Q: What surface does this minibinder cover on its target, an HTH luxR-type domain-containing protein from Actinomycetes?

A: Its two helices lie across a largely hydrophobic, leucine-rich surface formed by target helices and the loops beside them. All structures here, and all verdicts on whether binding rises, falls or holds, are computed rather than measured.

Q: Here are the starting sequences.

Target: MIHGEKISRRTDRVRVAVHAPDLLAGLGTTSILGADERLDVLSDADLGAAEVVVTVGDSIGDGVFAFLRQVRAASSLPAPPRCVIVTDHFPVQVLMTAIECGMAALLPRRDLDGEHLVRTILAVSQGAGALPPRLQGSLLSQLERIQEDLLVPNGLALSGLSDREREVLRLLADGHGTEEIAAKLAYSESTVKNVLHRVMSRYGLHNRTHAVAFALRTGSI

Binder: SNPEKLERIIIQLISIITKALRSGKVSEKLAKKLRKTLKFVRMQLKFVRPHVVGDRMQRAEMGIP

Structure prediction before any mutation:
């Protein structure tokens, strides 16, 4: 009865699928994860319930991505499973494929700490990610290519705020009204209002508060 | 070199692409590419945002559902 109640509360546990081509790595990983009451390590029959997938291997090969696609295809969950990849060799060339397959974290296999792995799985299940700086830089480059290759040629990329537009938005973010901003910048109040109107129209922003929030969130000011 | 740059660029891309799709003024060929790109960019936000900004605050406030 007491044990039955604890078993019945297993719905709070994070459901984890493990993939490891090397038998010993697989058994070791499953043993570490299975010992933690916050995790529920799934059998091959239950892959469709996986919230997090853990892959452990010497390298990233086609077998890893085939497994990740299998789990995603079998998934019965509203959101696709997220993946923690444990490897010492991760070529930058596979970064986009890994992200498309749900990679949220990359951990070195060398010096793998079981407690660190469990913490990473729990964080990933809650939406966190952990990419080393090299891969963060590569992701930035890919996002910049989207702007340059798709958005800019079709007139969709941000041209950036002019110096005048930035000055107006900075003062607005500091709590100044349009009359005060006009006085500070030696403009007419109508010039300040026109600057704000043009920025809001350009980016589809509904009001001044939205424009300030957008500028802050995008790092434009 | 920082997760804040990643989040900012992702937010900008989502805003631009969403506006373009809502306008109804893009060709169907471009709209298809934009919808695929939007799905990809949004996926990045889910994995990056909790790493950078919202996850700790959301946990402290009982989190975002």
């Amino acid at each position: 009865m007491i044990h039955g109640e604890k078993i019945s509360r297993r719905t709070d546990r994070v459901r984890v699928a493990v993939h490891a081509p090397d038998l010993l790595a697989g058994l070791g990983t499953t043993s570490i994860l299975g010992a933690d009451e916050r995790l529920d390590v799934l059998s091959d029959a239950d892959l469709g319930a996986a919230e997090v997938v853990v892959t452990v291997g010497d390298s990233i090969g086609d077998g890893v991505f085939a497994f990740l696609r299998q789990v995603r295809a079998a998934s019965s969950l509203p959101a696709p499973p997220r993946c923690v990849i444990v490897t010492d060799h991760f070529p930058v060339q596979v970064l986009m494929t890994a992200i498309e397959c749900g990679m949220a974290a990359l951990l070195p296999r060398r010096d793998l700490d079981g407690e660190h792995l469990v913490r990473t799985i729990l964080a990933v299940s809650q939406g966190a990610g952990a990419l080393p700086p090299r891969l963060q830089g590569s992701l930035l480059s890919q996002l910049e290519r989207i702007q340059e290759d798709l958005l800019v040629p079709n007139g969709l990329a941000l041209s950036g705020l002019s110096d005048r537009e930035r000055e107006v938005l900075r003062l607005l973010a500091d709590g100044h009204g349009t009359e005060e901003i006009a006085a500070k910048l030696a403009y007419s109040e109508s010039t300040v209002k026109n600057v704000l109107h043009r920025v809001m129209s350009r980016y589809g922003l509904h009001n001044r508060t939205h424009a300030v929030a957008f500028a802050l969130r995008t790092g434009s000011i | 070199s920082n997760p804040e740059k990643l989040e900012r660029i992702i937010i900008q891309l989502i805003s631009i692409i969403t506006k373009a799709l809502r306008s109804g003024k893009v060709s169907e060929k471009l709209a298809k590419k934009l919808r695929k790109t939007l799905k990809f960019v949004r996926m990045q936000l889910k994995f990056v945002r909790p790493h950078v900004v919202g996850d700790r605050m959301q946990r402290a406030e009982m989190g975002i559902p």

What does L34W, in the binder's second helix, do?

A: It is predicted to be very harmful. Binder L34 rests against target L150 and L156, whereas the tryptophan mutant cannot be placed reliably on the target. A space that suits leucine probably has too little room for the broad, rigid indole ring. The starting design remains the current lead.

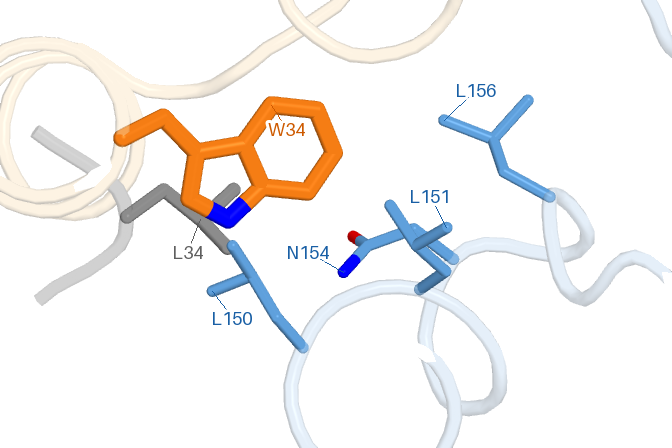
L34W near target L150, N154 and L156, with the old side chain in gray, the new one in orange and target residues in blue. Each close-up shows one of several predicted models, with close polar atoms joined by dashes; the text goes by what most predictions agree on, which may be fewer bonds.

Q: What about I17R, in the first helix?

A: This replacement is expected to reduce affinity sharply. Binder I17 only grazes target L151, yet with arginine no dependable binding arrangement emerges. The likely difficulty is a long, charged side chain in nonpolar surroundings, which can be costly even where the original residue makes little contact.

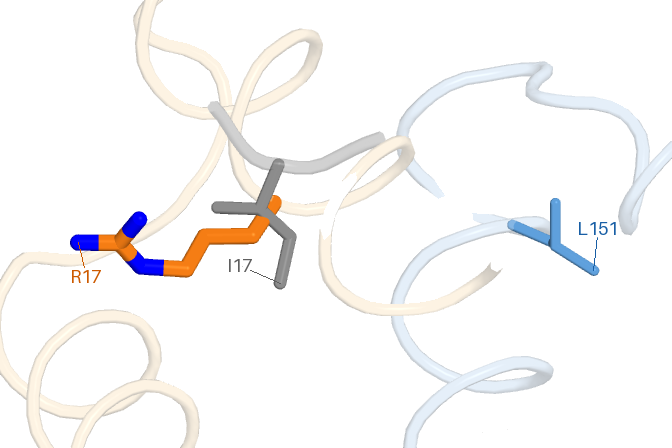
The binder's I17R replacement beside target L151.

Q: How does F47T, in the second helix, compare with the current lead?

A: It is predicted to be harmless, though no better. Binder F47 touches target A104, while threonine meets target L131 and the binder shifts its position. That adjustment may make up for losing the large ring. The current lead keeps F47.

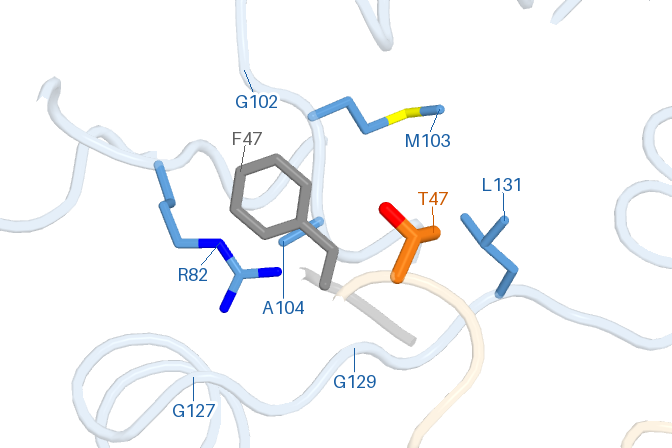
F47T among target residues including M103, A104 and L131.

Q: And L6V, near the start of the first helix?

A: The predicted effect is strongly negative. Binder L6 nestles among target L139, L140 and L143, and the valine mutant has no convincing bound structure. Valine is also hydrophobic, but it is shorter, branches next to the backbone and suits helices less well, any of which could matter here.

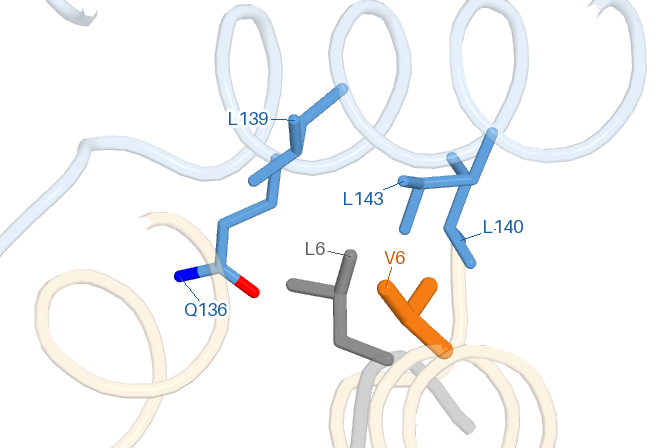
L6V, with the mutant laid onto the earlier design's pose, near target L139, L140 and L143.

Q: What happens with P50R, in the second helix?

A: It is computed to be favorable, and this mutant becomes the current lead. Proline has no consistent contact with the target. Arginine lies against target R82, A104, G127 and A128 and hydrogen-bonds to the backbone of V124 and A128, while its own backbone bonds to that of target G129. Binder M43 also gains contact with target I99 and E100, and binder F47 with target M103.

These gains apparently outweigh the nearby positive charge of target R82. Removing proline, which has no backbone NH to donate, may help as well.

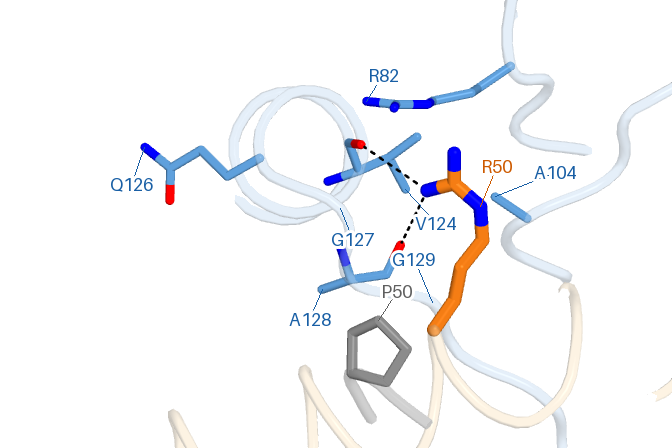
P50R with target R82, V124, G127, A128 and G129.

Q: With R50 in the binder, what does F47Q do?

A: A large loss of affinity is expected. In the current lead, F47 sits in a hydrophobic patch of target I99, M103, A104 and L131. With glutamine, the binder's placement becomes uncertain, plausibly because an amide is poorly satisfied there. Threonine is tolerated at this position, but in a binder that lacks R50 and shifts its pose, so the cases are not directly comparable.

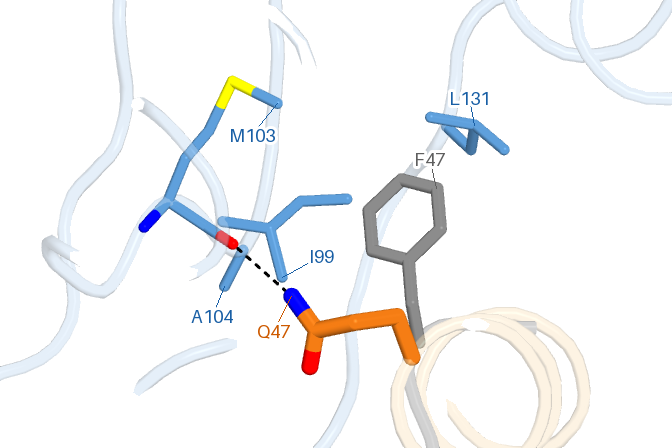
F47Q beside target I99, M103, A104 and L131.

Q: How does L30H fare, earlier in the second helix?

A: It is computed to be highly unfavorable. Binder L30 leans on target N154, and histidine leaves no trustworthy model of the complex. A polar neighbor evidently need not call for a polar partner, although this contact alone does not explain so large an effect.

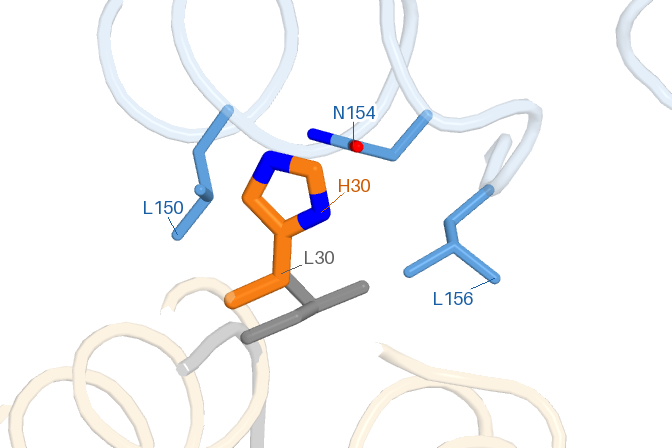
L30H near target L150, N154 and L156.

Q: What if binder R50 becomes lysine, R50K?

A: That is predicted to be very harmful, so R50 stays. Lysine remains close to the like charge of target R82 but loses arginine's packing and its hydrogen bonds to the target backbone. Binder M43 also loses target I99. This suggests that the site rewards arginine's flat guanidinium group, with its several hydrogen-bond donors, more than positive charge as such.

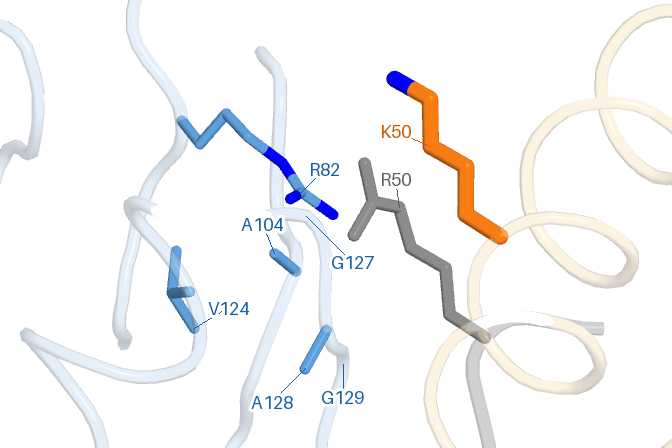
R50K with target R82, V124, A128 and G129.

Q: What is the outcome for L13Q, in the first helix?

A: The predicted effect is positive, and the current lead now carries both P50R and L13Q. Leucine touches target L143 and Q147. Glutamine packs against target L143, I146 and L151 and adds a hydrogen bond to the backbone of L143. It may simply fit this spot better than leucine does, since the comparison cannot separate the bond from the altered packing.

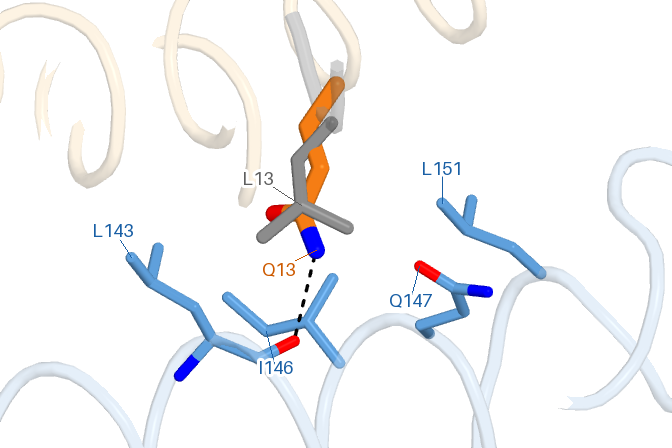
L13Q among target L143, I146, Q147 and L151.

Q: And F47I on that background?

A: It is expected to enhance affinity and joins the current lead. Isoleucine keeps the ring's contacts with target I99, M103 and L131 while giving up A104, and binder V41 now reaches target L143. A more compact hydrophobic side chain may let the second helix settle better while still covering the patch.

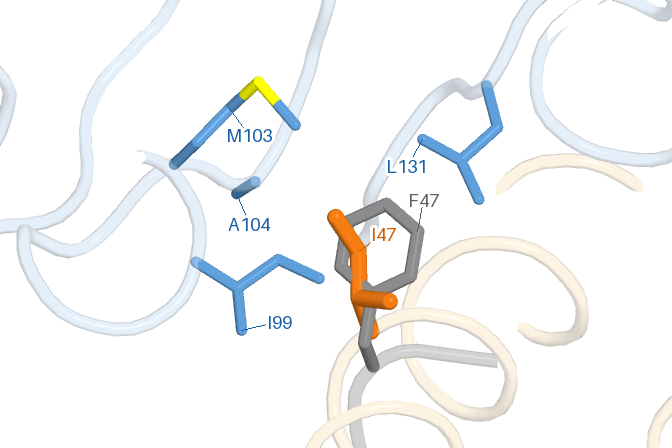
F47I beside target I99, M103, A104 and L131.

Q: What does L6A do in the first helix?

A: It is computed to be unfavorable, and L6 is retained. In the current lead, L6 contacts target Q136, L139 and L140, whereas alanine only brushes L140 and L143. Binder V41 loses target L143, and binder H51 loses its hydrogen bond to target Q136. New contacts, including a hydrogen bond between binder Q13 and target Q147, apparently fail to compensate.

Both alanine and valine point to a need for leucine's reach. Size cannot explain why valine costs more, however, and the two are judged against different leads.

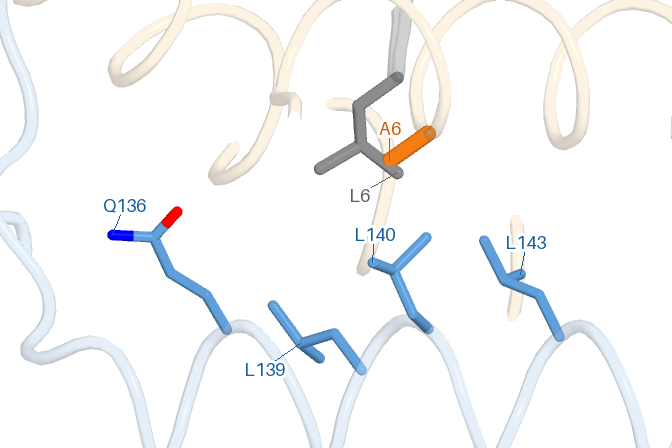
L6A near target Q136, L139, L140 and L143.

Q: What about N2M, at the binder's amino end?

A: The predicted effect is neutral. Asparagine hardly meets target Q136, while methionine lies against both Q136 and L140. Meanwhile, binder K5 loses target G219 and binder V41 loses target L143, so gains and losses may cancel. The current lead keeps N2.

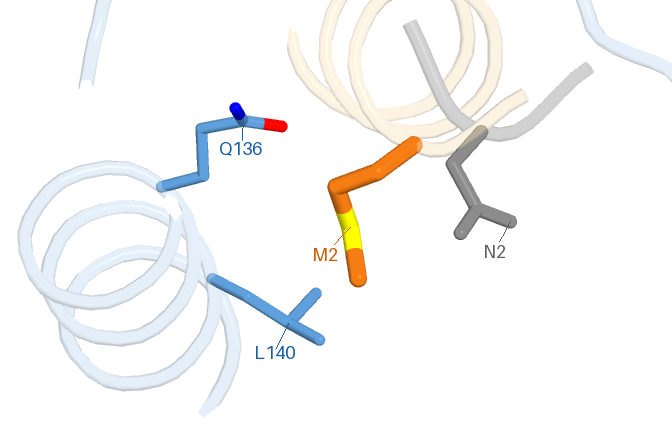
N2M, with the old binder laid onto the new pose, beside target Q136 and L140.

Q: How does Q13I compare?

A: Affinity is expected to stay about the same, and the replacement is not carried forward. Isoleucine gives up glutamine's hydrogen bond and touches target L143, Q147 and L151. Binder S1 gains a hydrogen bond to target Q136 and binder I17 packs against target L151, while binder V41 loses its contact. Glutamine's bond therefore seems dispensable.

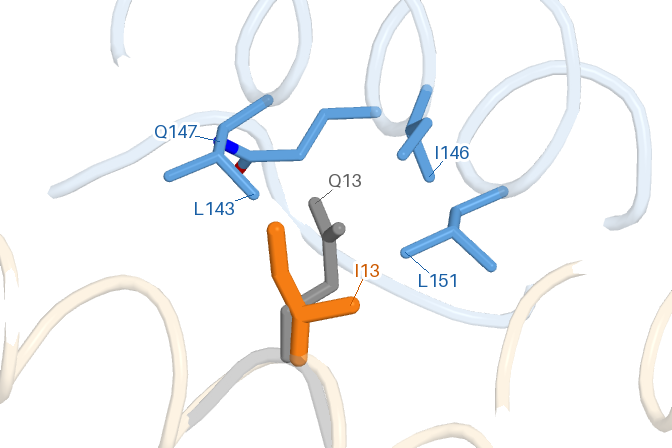
Q13I, with the old binder laid onto the new pose, among target L143, I146, Q147 and L151.

Q: And I10T, about a turn away on the same helix?

A: It is predicted to be harmless, without any gain, so I10 stays. Isoleucine rests on target L143, which threonine scarcely reaches. Binder K5 loses target G219, and binder Q44 loses a hydrogen bond to target Q142. Those contacts appear to contribute little, making binder position 10 seem more forgiving than position 6.

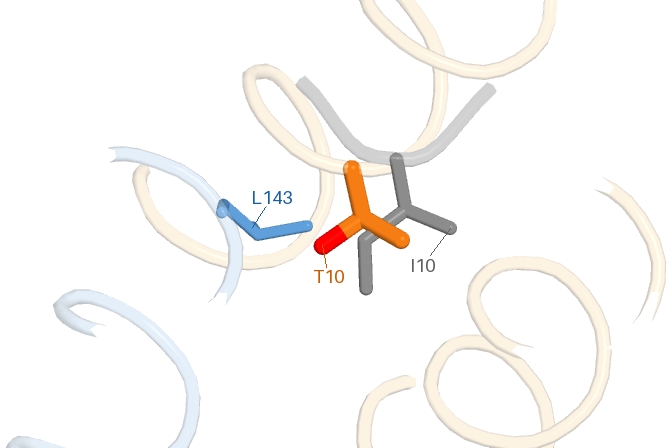
The binder's I10T replacement beside target L143.

Q: What happens with Q13N?

A: It is computed to be neutral, leaving the current lead in place. Asparagine carries the same amide on a shorter arm. It still touches target L143, but loses the backbone hydrogen bond and the packing against target I146 and L151. Binder K5 also parts from target G219. Glutamine's full reach does not appear necessary.

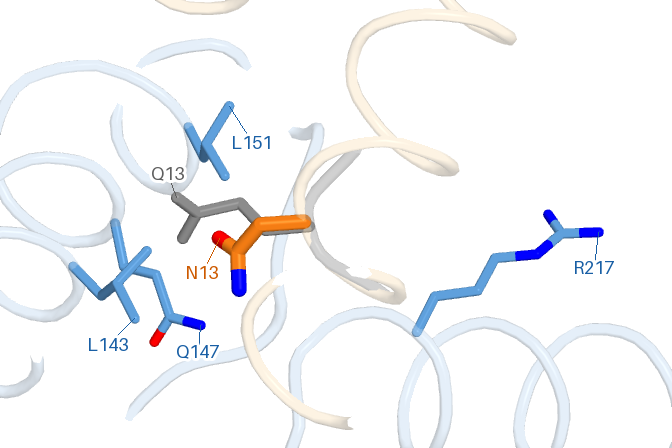
Q13N, with the old binder laid onto the new pose, near target L143, Q147 and L151.

Q: What about Q13M?

A: Little change in affinity is expected, and Q13 is kept. Methionine lacks the hydrogen bond but preserves the contacts with target L143, I146 and L151 and adds L158. Binder I16 and I17 gain packing on target L158 and L151, respectively, while binder K5 and V41 lose theirs. Glutamine, isoleucine, asparagine and methionine thus fare alike, and the contacts do not explain why leucine trails glutamine.

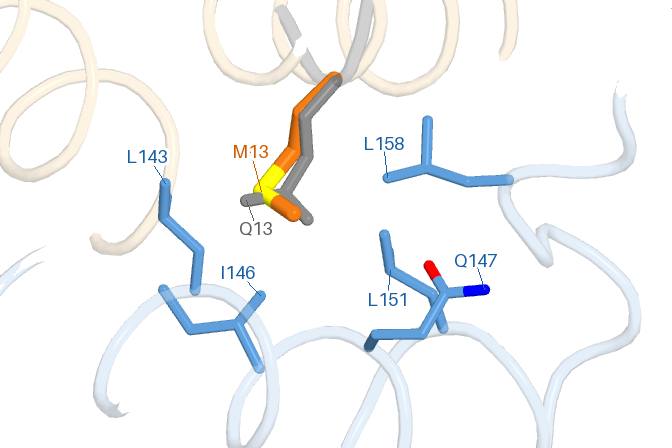
Q13M among target L143, I146, L151 and L158.

Q: Which design comes out best overall?

A: The one carrying P50R, L13Q and F47I. It is predicted to bind far better than the starting design, and its interface is modelled with confidence.

Its sequence is: SNPEKLERIIIQQISIITKALRSGKVSEKLAKKLRKTLKFVRMQLKIVRRHVVGDRMQRAEMGIP

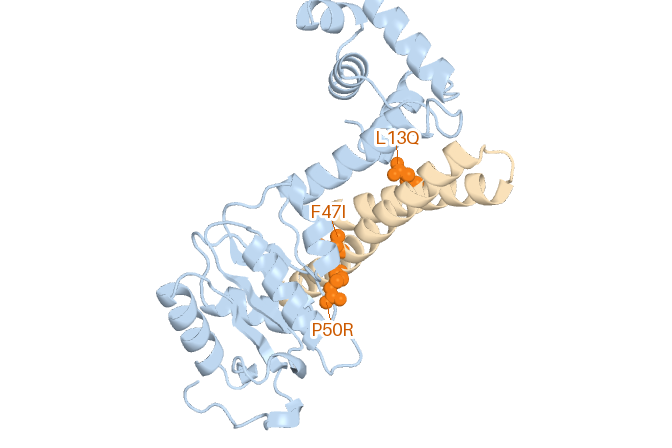
The whole final complex, with the target in pale blue, the binder in pale orange and the side chains from L13Q, F47I and P50R as orange spheres.

Q: So what does this target want from a binder?

A: The predictions favor well-fitted aliphatic side chains on its hydrophobic patches. That means leucine at binder position 6 against target L139 and L140, leucine at 34 against target L150 and L156, and isoleucine at 47 against target I99, M103 and L131. They also favor keeping binder I17 and L30, and placing arginine at 50, where it hydrogen-bonds to the backbone of target V124 and A128. Binder position 13 accepts several polar and nonpolar side chains, with glutamine preferred to leucine, while position 2 tolerates methionine and position 10 threonine.

On the binder, the predictions argue against shortening L6, putting arginine at 17, histidine at 30, tryptophan at 34 or glutamine at 47, and treating lysine as a stand-in for R50.